Fitting an antibody to a cysteine and histidine patch on an HMA domain

The chemical problem at this site was to cover a small, largely polar surface without paying too much for the water displaced. The target, an HMA domain-containing protein from Actinomycetes, presented cysteines and a histidine where a loop met a helix, with threonines and glutamates around them. Every structure and verdict here came from a computer's prediction of the interface, and none from an experiment.

Target sequence: MSETTTYTVTGMTCEHCAASVTEEISELAGVEGVDVVVETGAVTVTSAAPLDESAVRAAVEEAGYALA

Starting antibody Fv: VH: QVQLVQSGAEVKKPGASVKVSCKASGYTFTDYDINWVRQATGQGLEWMGWIRRSGRFTGYAQKFQGRVTMTRNTSISTAYMELSSLRSEDTAVYYCARFYFENRIDYFDYWGQGTTVTVSS VL: QSVLTQPPSVSAAPGQKVTISCSGSSSLIGWTTVSWYQQLPGTAPKLLIYDDNKRPSGIPDRFSGSKSGTSATLGITGLQTGDEADYYCGTSRVDPDNAYVFGGGTKLTVL

Predicted complex (target, then binder):
Amino acid sequence: MSETTTYTVTGMTCEHCAASVTEEISELAGVEGVDVVVETGAVTVTSAAPLDESAVRAAVEEAGYALA
Amino acid sequence: QVQLVQSGAEVKKPGASVKVSCKASGYTFTDYDINWVRQATGQGLEWMGWIRRSGRFTGYAQKFQGRVTMTRNTSISTAYMELSSLRSEDTAVYYCARFYFENRIDYFDYWGQGTTVTVSS
Amino acid sequence: QSVLTQPPSVSAAPGQKVTISCSGSSSLIGWTTVSWYQQLPGTAPKLLIYDDNKRPSGIPDRFSGSKSGTSATLGITGLQTGDEADYYCGTSRVDPDNAYVFGGGTKLTVL
């Protein structure tokens, strides 16, 4: 079953920021979709199974931002 | 030295499609996004969309959604923009541009020479 | 209509100074950085200023940029006839359907 989890990401200021976060999270195994709202920092990840938060944090940090 | 070399001028009829190429050299192609910007005669610059450096993600201006497709072929360091259902107001010079983005800083540092597309009815 | 507003034209004599404004909202100009592009007649645009006020290599220091509140400004001192061009500001947006925007452009005439 697909899972959805919403994270808060700080430091994003434009759609290019959103694209970078999306790309890094999309590389995690099992990720089916990523929806980013730059204004609020909300990042909603759809995945085949629950994701390890430490993996999501690493992906967000690789994109240059921080998981709240 | 960074270069973006675009394909030659095109003349099209309304309803046709055009595909413009942009061959990159002088840098690691997969390190940068490519954006497409057009300019009608005597008019300003109009952003059309981007294709991310991985080739996995695109973003298109709302005005062009459904008519534009941006792709890239990393084996030949070439980006493409295809615009379909052409109409006379699509007559413009089309530019590809290398896009730098890091830590809130962004800019287009190298531009192709431009490709004139004329849509005549 | 662009969300970044520039005057359509400015003019001055050689040796003088001009400024070109680029106005937007604080949620646009205040959140992202502004770049400026020079387009000489018949040529592709060229990067002139990035990150609000930085010059890439090869751009002389008589070109300057600044930003305050909802407005960015390009300054050009010691005007030369070769500076006659169109000038555009640009910035990234927080809008998934329009991720980047240019100002409407300003034609600089050197008289």
């Amino acid at each position: 079953m697909s899972e959805t989890t919403t994270y808060t990401v700080t430091g994003m200021t434009c759609e290019h920021c959103a694209a970078s976060v999306t790309e890094e999270i999309s590389e995690l195994a099992g990720v089916e979709g990523v929806d980013v709202v730059v204004e609020t920092g909300a990042v909603t990840v759809t995945s085949a199974a629950p994701l390890d938060e430490s993996a999501v944090r690493a992906a967000v940090e690789e994109a240059g931002y921080a998981l709240a | 030295q960074v270069q973006l070399v675009q394909s030659g001028a095109e003349v099209k009829k309304p309803g046709a499609s055009v595909k413009v190429s942009c061959k990159a050299s002088g840098y690691t192609f997969t390190d940068y996004d490519i954006n497409w910007v057009r300019q009608a005669t005597g008019q300003g610059l109009e952003w059309m969309g981007w294709i991310r450096r991985s080739g996995r993600f695109t973003g298109y201006a709302q005005k062009f959604q459904g008519r534009v497709t941006m792709t890239r072929n990393t084996s030949i360091s070439t980006a493409y923009m295809e615009l379909s259902s052409l109409r006379s107001e699509d007559t413009a010079v089309y530019y590809c541009a290398r896009f730098y983005f890091e830590n809130r800083i962004d800019y287009f540092d190298y531009w192709g020479q431009g490709t004139t597309v004329t849509v005549s009815s | 209509q662009s969300v970044l507003t520039q005057p359509p034209s400015v003019s001055a004599a050689p040796g003088q100074k001009v400024t070109i404004s680029c106005s937007g909202s604080s949620s646009l100009i205040g959140w992202t950085t502004v770049s400026w592009y020079q387009q000489l007649p018949g040529t592709a645009p060229k990067l002139l200023i990035y990150d609000d006020n930085k010059r890439p290599s090869g751009i002389p220091d008589r070109f300057s940029g600044s930003k305050s509140g909802t407005s960015a400004t390009l300054g050009i001192t010691g005007l030369q006839t070769g500076d006659e061009a169109d000038y555009y500001c640009g910035t990234s947006r927080v809008d998934p359907d329009n991720a980047y925007v240019f100002g409407g452009g300003t034609k600089l005439t050197v008289l």

HC and LC mark the antibody's heavy and light chains, and residues with neither label belong to the target. Numbering runs sequentially along each chain. Each mutant was built on the reference, the best design up to that point, and compared with it.

The first mutant combined HC R to Y at position 52 with LC V to S at position 94. In CDR-H2, the arginine had touched A19, hydrogen-bonded to S20 and formed a salt bridge with E23, while the CDR-L3 valine lay against V38 and E39. Predicted affinity rose, and this became the reference. The tyrosine covered A19, S20 and E23 and hydrogen-bonded to E23, and the serine kept the valine's partners. Nearby HC residues gained contacts along the helix, although a salt bridge to E27 and LC hydrogen bonds to E15 and H16 disappeared. Better helix packing may have outweighed those losses, but neither substitution was tested alone.

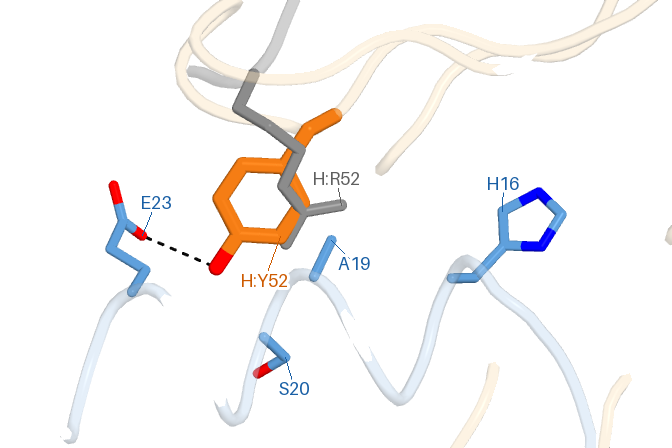
HC R to Y at position 52, with the old side chain gray, the new one orange, and target H16, A19, S20 and E23 blue. Dashes in these pictures mark polar contacts in a single prediction; the text goes by what most predictions agree on, which may be fewer bonds.

HC F to L at position 57 replaced a CDR-H2 ring that rested on A19, T22 and E23. The mutant was predicted to bind far worse, and could not be placed reliably on the target. Leucine is also hydrophobic, so the ring's breadth and flatness probably mattered.

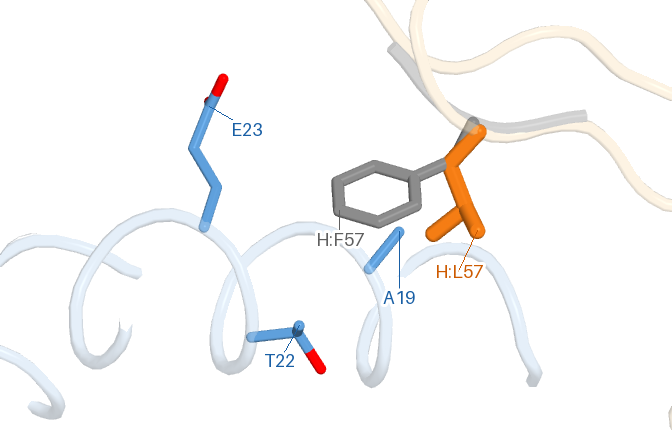
HC F to L at position 57, beside A19, T22 and E23.

In CDR-H1, HC D to L at position 33 changed an aspartate lying against H16. Predicted binding was sharply reduced. No dependable arrangement emerged, perhaps because the histidine had lost a compact polar neighbor.

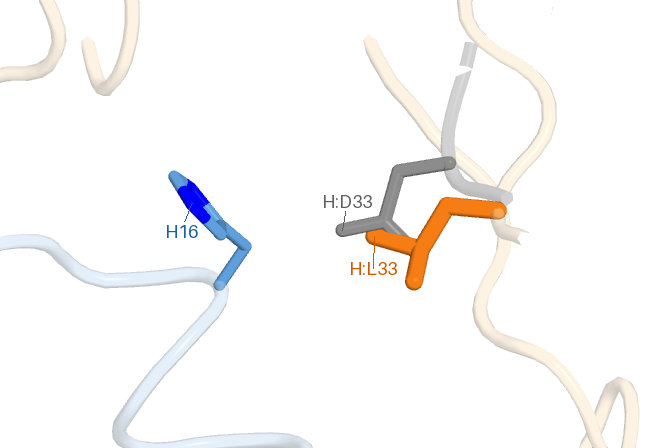
HC D to L at position 33, next to H16.

LC S to M at position 92 lengthened a CDR-L3 side chain that touched C14. This was predicted to be strongly deleterious. The binding geometry became uncertain, and a plausible explanation is that methionine needed more room than the cysteine left.

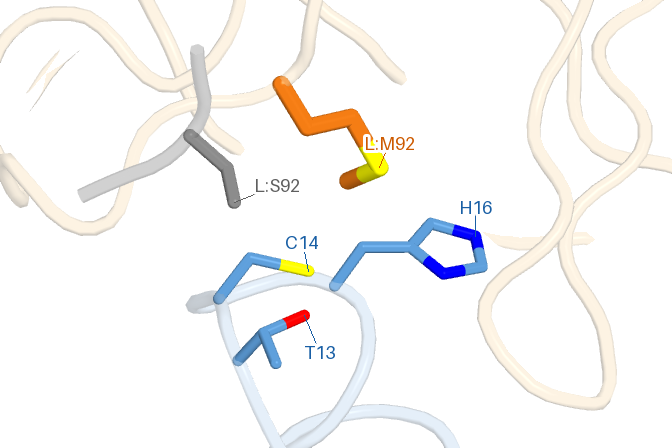
LC S to M at position 92, with T13, C14 and H16.

HC F to A at position 101 removed a CDR-H3 ring that contacted H16, C17 and S20. Predicted binding improved, and the alanine was carried forward. Its backbone hydrogen-bonded to Y65, and neighboring HC E102 came against G64. Removing bulk may have let the loop settle against this part of the target, so a ring in contact was not necessarily a ring worth keeping.

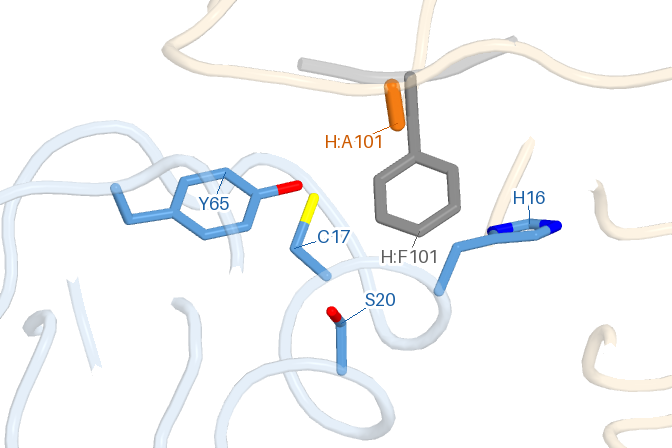
HC F to A at position 101, among H16, C17, S20 and Y65.

Next, HC N to R at position 103 was paired with LC T to S at position 32. The CDR-H3 asparagine had shared a backbone hydrogen bond with G64, and the CDR-L1 threonine had touched T13. Together they were predicted to be about neutral, so the reference stood. Both interactions survived, and the arginine also lay against Y65 and hydrogen-bonded to its backbone. The added contacts brought no evident net gain.

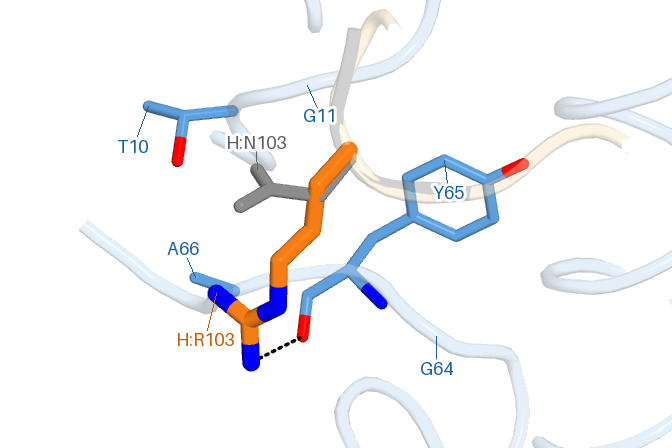
HC N to R at position 103, near T10, G11, G64 and Y65.

HC D to Q at position 33 came with LC T to H at position 32, altering residues that touched H16 and T13, respectively. Predicted affinity fell steeply, leaving no trustworthy picture of the complex. Glutamine is longer than aspartate and uncharged, while histidine is bulkier than threonine, and either could have upset the fit.

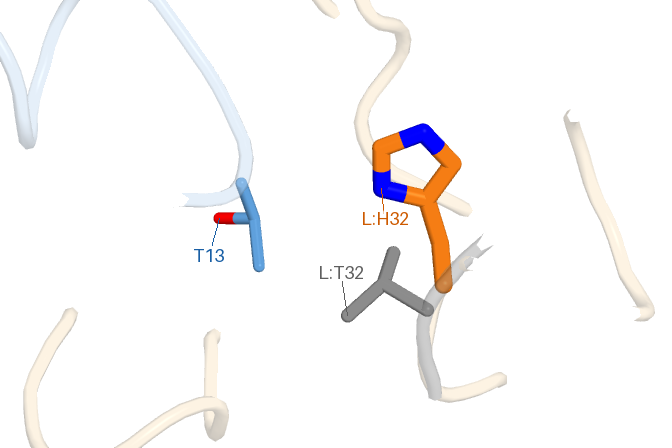
LC T to H at position 32, beside T13.

HC N to Y at position 103 put a ring on the residue whose backbone bonded to G64. This mutant was predicted to bind better and became the reference. The tyrosine hydrogen-bonded to T10 and nestled against T10, G11 and Y65. The G64 bond went, as did the HC A101 bond to Y65 and the HC E102 contact with G64. A ring with a polar tip, spanning both target loops, apparently more than repaid them.

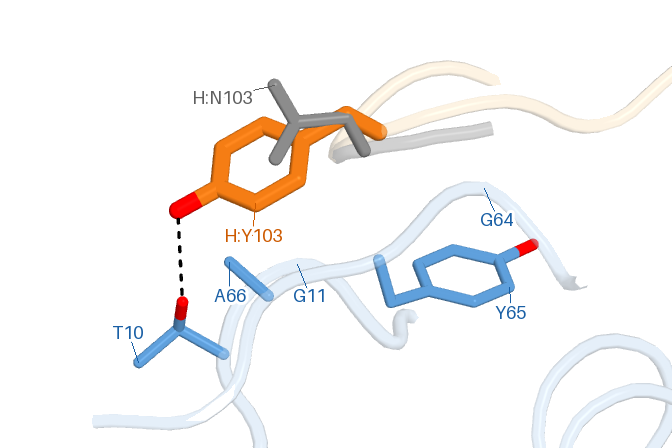
HC N to Y at position 103, near T10, G11, G64 and Y65.

HC F to V at position 57 shortened the side chain that now lay over A19 and T22. A large drop in predicted affinity followed. Valine touched E23 instead, while E23 lost its hydrogen bond from HC Y52 and its salt bridge with HC R53. Taken with the leucine result, this suggested that the ring helped seat CDR-H2 on the helix.

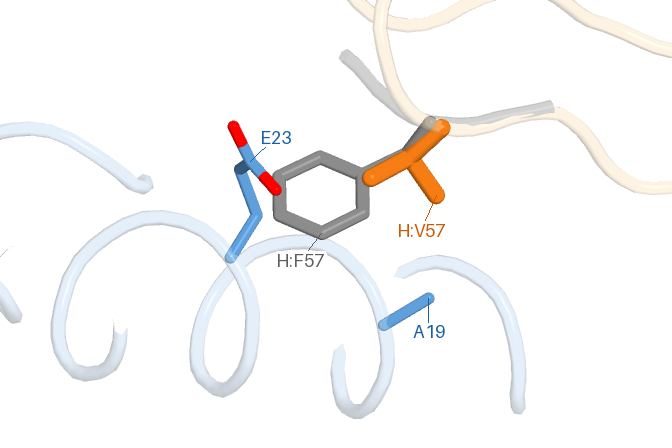
HC F to V at position 57, with A19 and E23.

HC N to Q at position 35 was combined with HC W to V at position 50. The asparagine had hydrogen-bonded to H16, and the tryptophan had covered E15, H16 and A19. The pair was predicted to be highly deleterious, with no settled binding mode. Lengthening a hydrogen-bonding side chain or removing a broad ring could each have spoiled the pocket around H16.

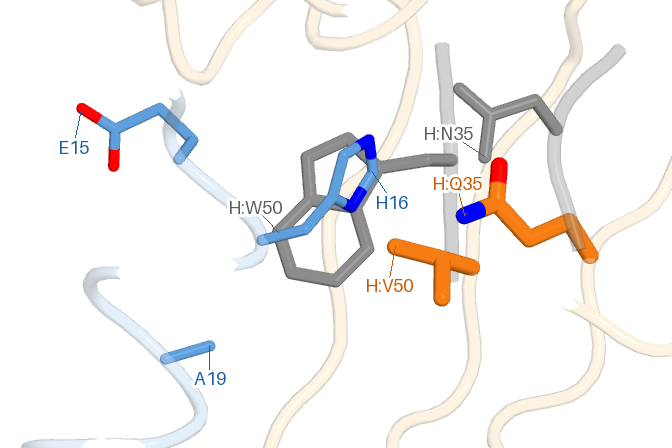
HC W to V at position 50 and HC N to Q at position 35, around E15, H16 and A19.

HC Y to S at position 103 kept a hydroxyl but removed the ring lying against T10, G11 and Y65. Predicted binding was greatly reduced. Serine made only a backbone hydrogen bond to T13, and packing was also lost between HC F99 and C14 and between HC N35 and H16. The tyrosine's value probably lay in its reach and surface, which a short hydroxyl side chain could not supply.

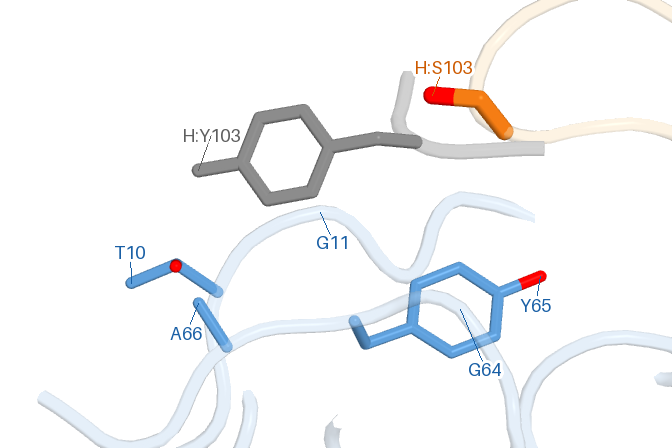
HC Y to S at position 103, near T10, G11 and Y65.

HC R to K at position 56 exchanged one positive residue for another at a salt bridge with E23. Predicted binding was essentially unchanged, and the reference kept arginine. Lysine held no lasting contact with the target, implying that this bridge contributed little, as is common for ion pairs open to water.

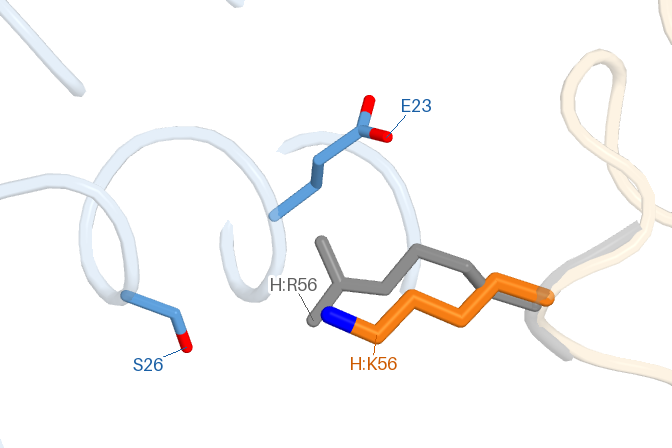
HC R to K at position 56, with E23 and S26.

HC D to P at position 33 again altered the aspartate beside H16. The mutant was predicted to bind much worse, and its placement was unresolved. Proline removes the carboxylate and constrains the backbone, either of which might have disturbed the pocket.

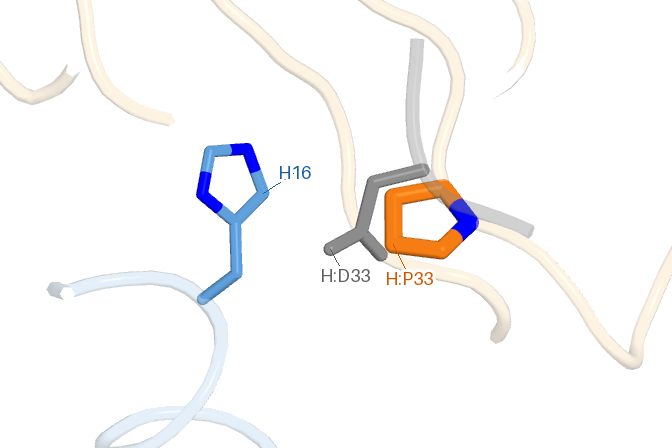
HC D to P at position 33, next to H16.

HC W to Y at position 50 accompanied HC A to L at position 101. The tryptophan had spanned E15, H16 and A19, whereas the alanine only grazed C17 and Y65. Predicted affinity dropped a long way, and no reliable contacts could be read. The smaller ring may have covered too little helix, or leucine may have restored unwelcome bulk to CDR-H3.

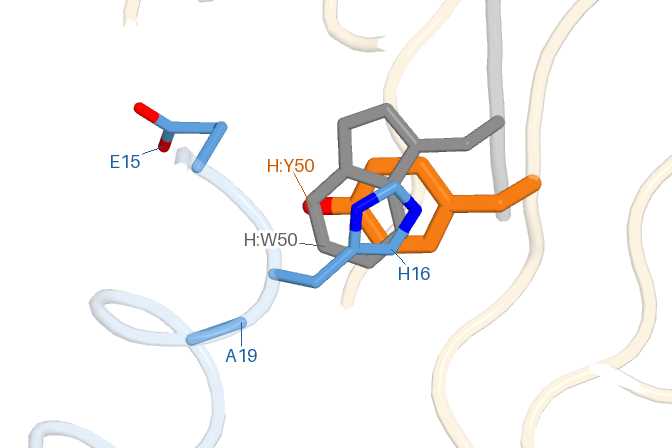
HC W to Y at position 50, beside E15, H16 and A19.

HC R to K at position 53 was joined by HC E to T at position 102. The arginine had hydrogen-bonded to S20 and paired with E23, while the glutamate merely brushed G11 and Y65. The combination was predicted to be roughly neutral and was not kept. Lysine made only glancing contact with S20 and E23, and threonine stayed similarly peripheral. This salt bridge also looked dispensable, unless the other substitution masked its loss.

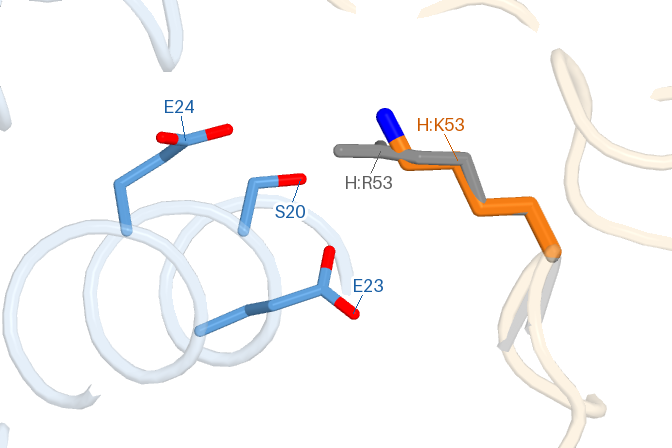
HC R to K at position 53, with S20, E23 and E24.

HC D to Y at position 33 placed an aromatic side chain where aspartate met H16. Predicted binding was severely reduced, and the mutant found no convincing fit. Since leucine and proline had fared similarly, the position seemed to need aspartate's small size, its charge, or both.

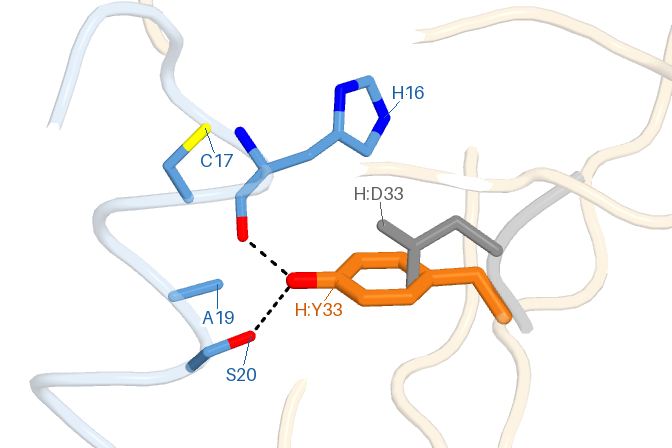
HC D to Y at position 33, among H16, C17, A19 and S20.

LC S to W at position 94 greatly enlarged a side chain touching V38 and E39. Predicted affinity held about level, so serine stayed. Tryptophan met the same residues, suggesting an open edge that accepted bulk without rewarding it.

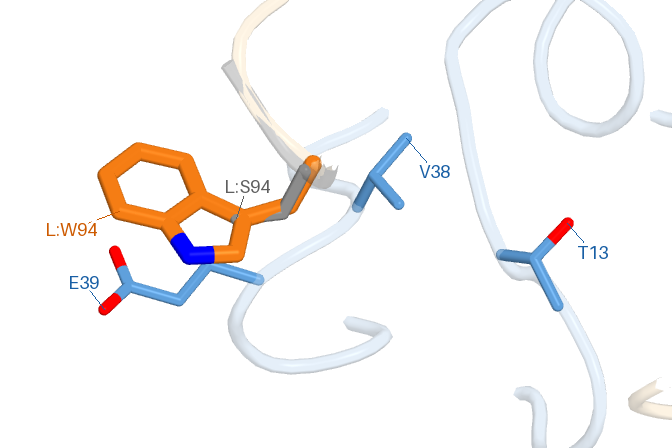
LC S to W at position 94, near T13, V38 and E39.

LC W to R at position 31 was tried with LC S to H at position 94. Both old residues had touched V38 and E39, and the CDR-L1 tryptophan also lay on T13 and hydrogen-bonded to its backbone. This mutant was predicted to bind worse. Histidine kept the serine's partners, but arginine scarcely reached E39. LC T32 lost T13, and the hydrogen bond to H16 passed from HC N35 to HC D33. Losing the tryptophan was the likelier cause, given the tolerance at LC position 94, though it was not isolated.

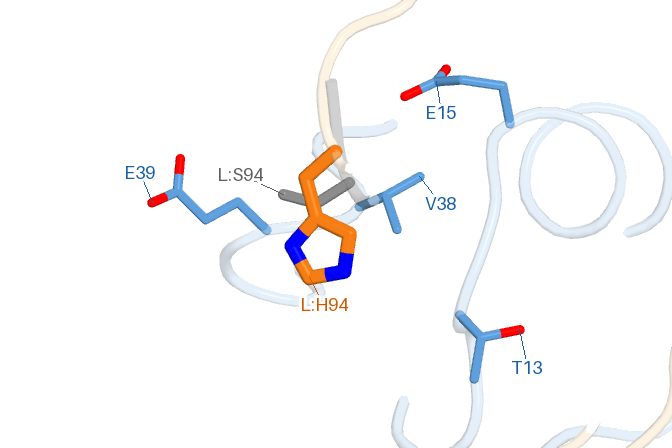
LC S to H at position 94, near T13, E15, V38 and E39.

The best design overall carried HC Y52, HC A101, HC Y103 and LC S94. It was predicted to bind far better than the start, with moderate confidence in the modelled interface.

Final sequence: VH: QVQLVQSGAEVKKPGASVKVSCKASGYTFTDYDINWVRQATGQGLEWMGWIYRSGRFTGYAQKFQGRVTMTRNTSISTAYMELSSLRSEDTAVYYCARFYAEYRIDYFDYWGQGTTVTVSS VL: QSVLTQPPSVSAAPGQKVTISCSGSSSLIGWTTVSWYQQLPGTAPKLLIYDDNKRPSGIPDRFSGSKSGTSATLGITGLQTGDEADYYCGTSRSDPDNAYVFGGGTKLTVL

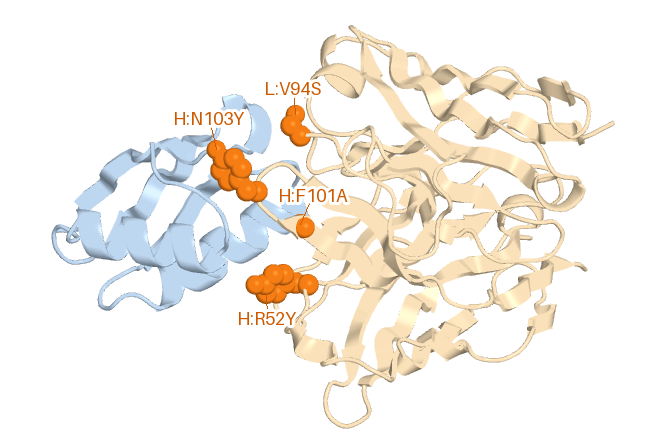
The final complex, with the target pale blue, the antibody pale orange, and side chains that differ from the start as orange spheres.

For this target, the predictions favored a snug polar pocket flanked by aromatic rings. H16 sat against HC D33 and HC N35, with HC W50 and HC F99 alongside, and the aspartate had the clearest evidence behind it. Along the helix they favored phenylalanine at HC position 57, with HC Y52 beside it, and across the T10 and Y65 loops they favored tyrosine at HC position 103. LC W31 covered T13, V38 and E39, although its support, like that for HC N35, HC W50 and HC Y52, came only from paired substitutions.

Small residues were preferred near the cysteines, at HC position 101 and LC position 92. The changes to avoid, by these predictions, were adding bulk there, replacing HC D33, or trimming the rings at HC positions 57 and 103. LC position 94 and the individual salt bridges to E23 left the most freedom.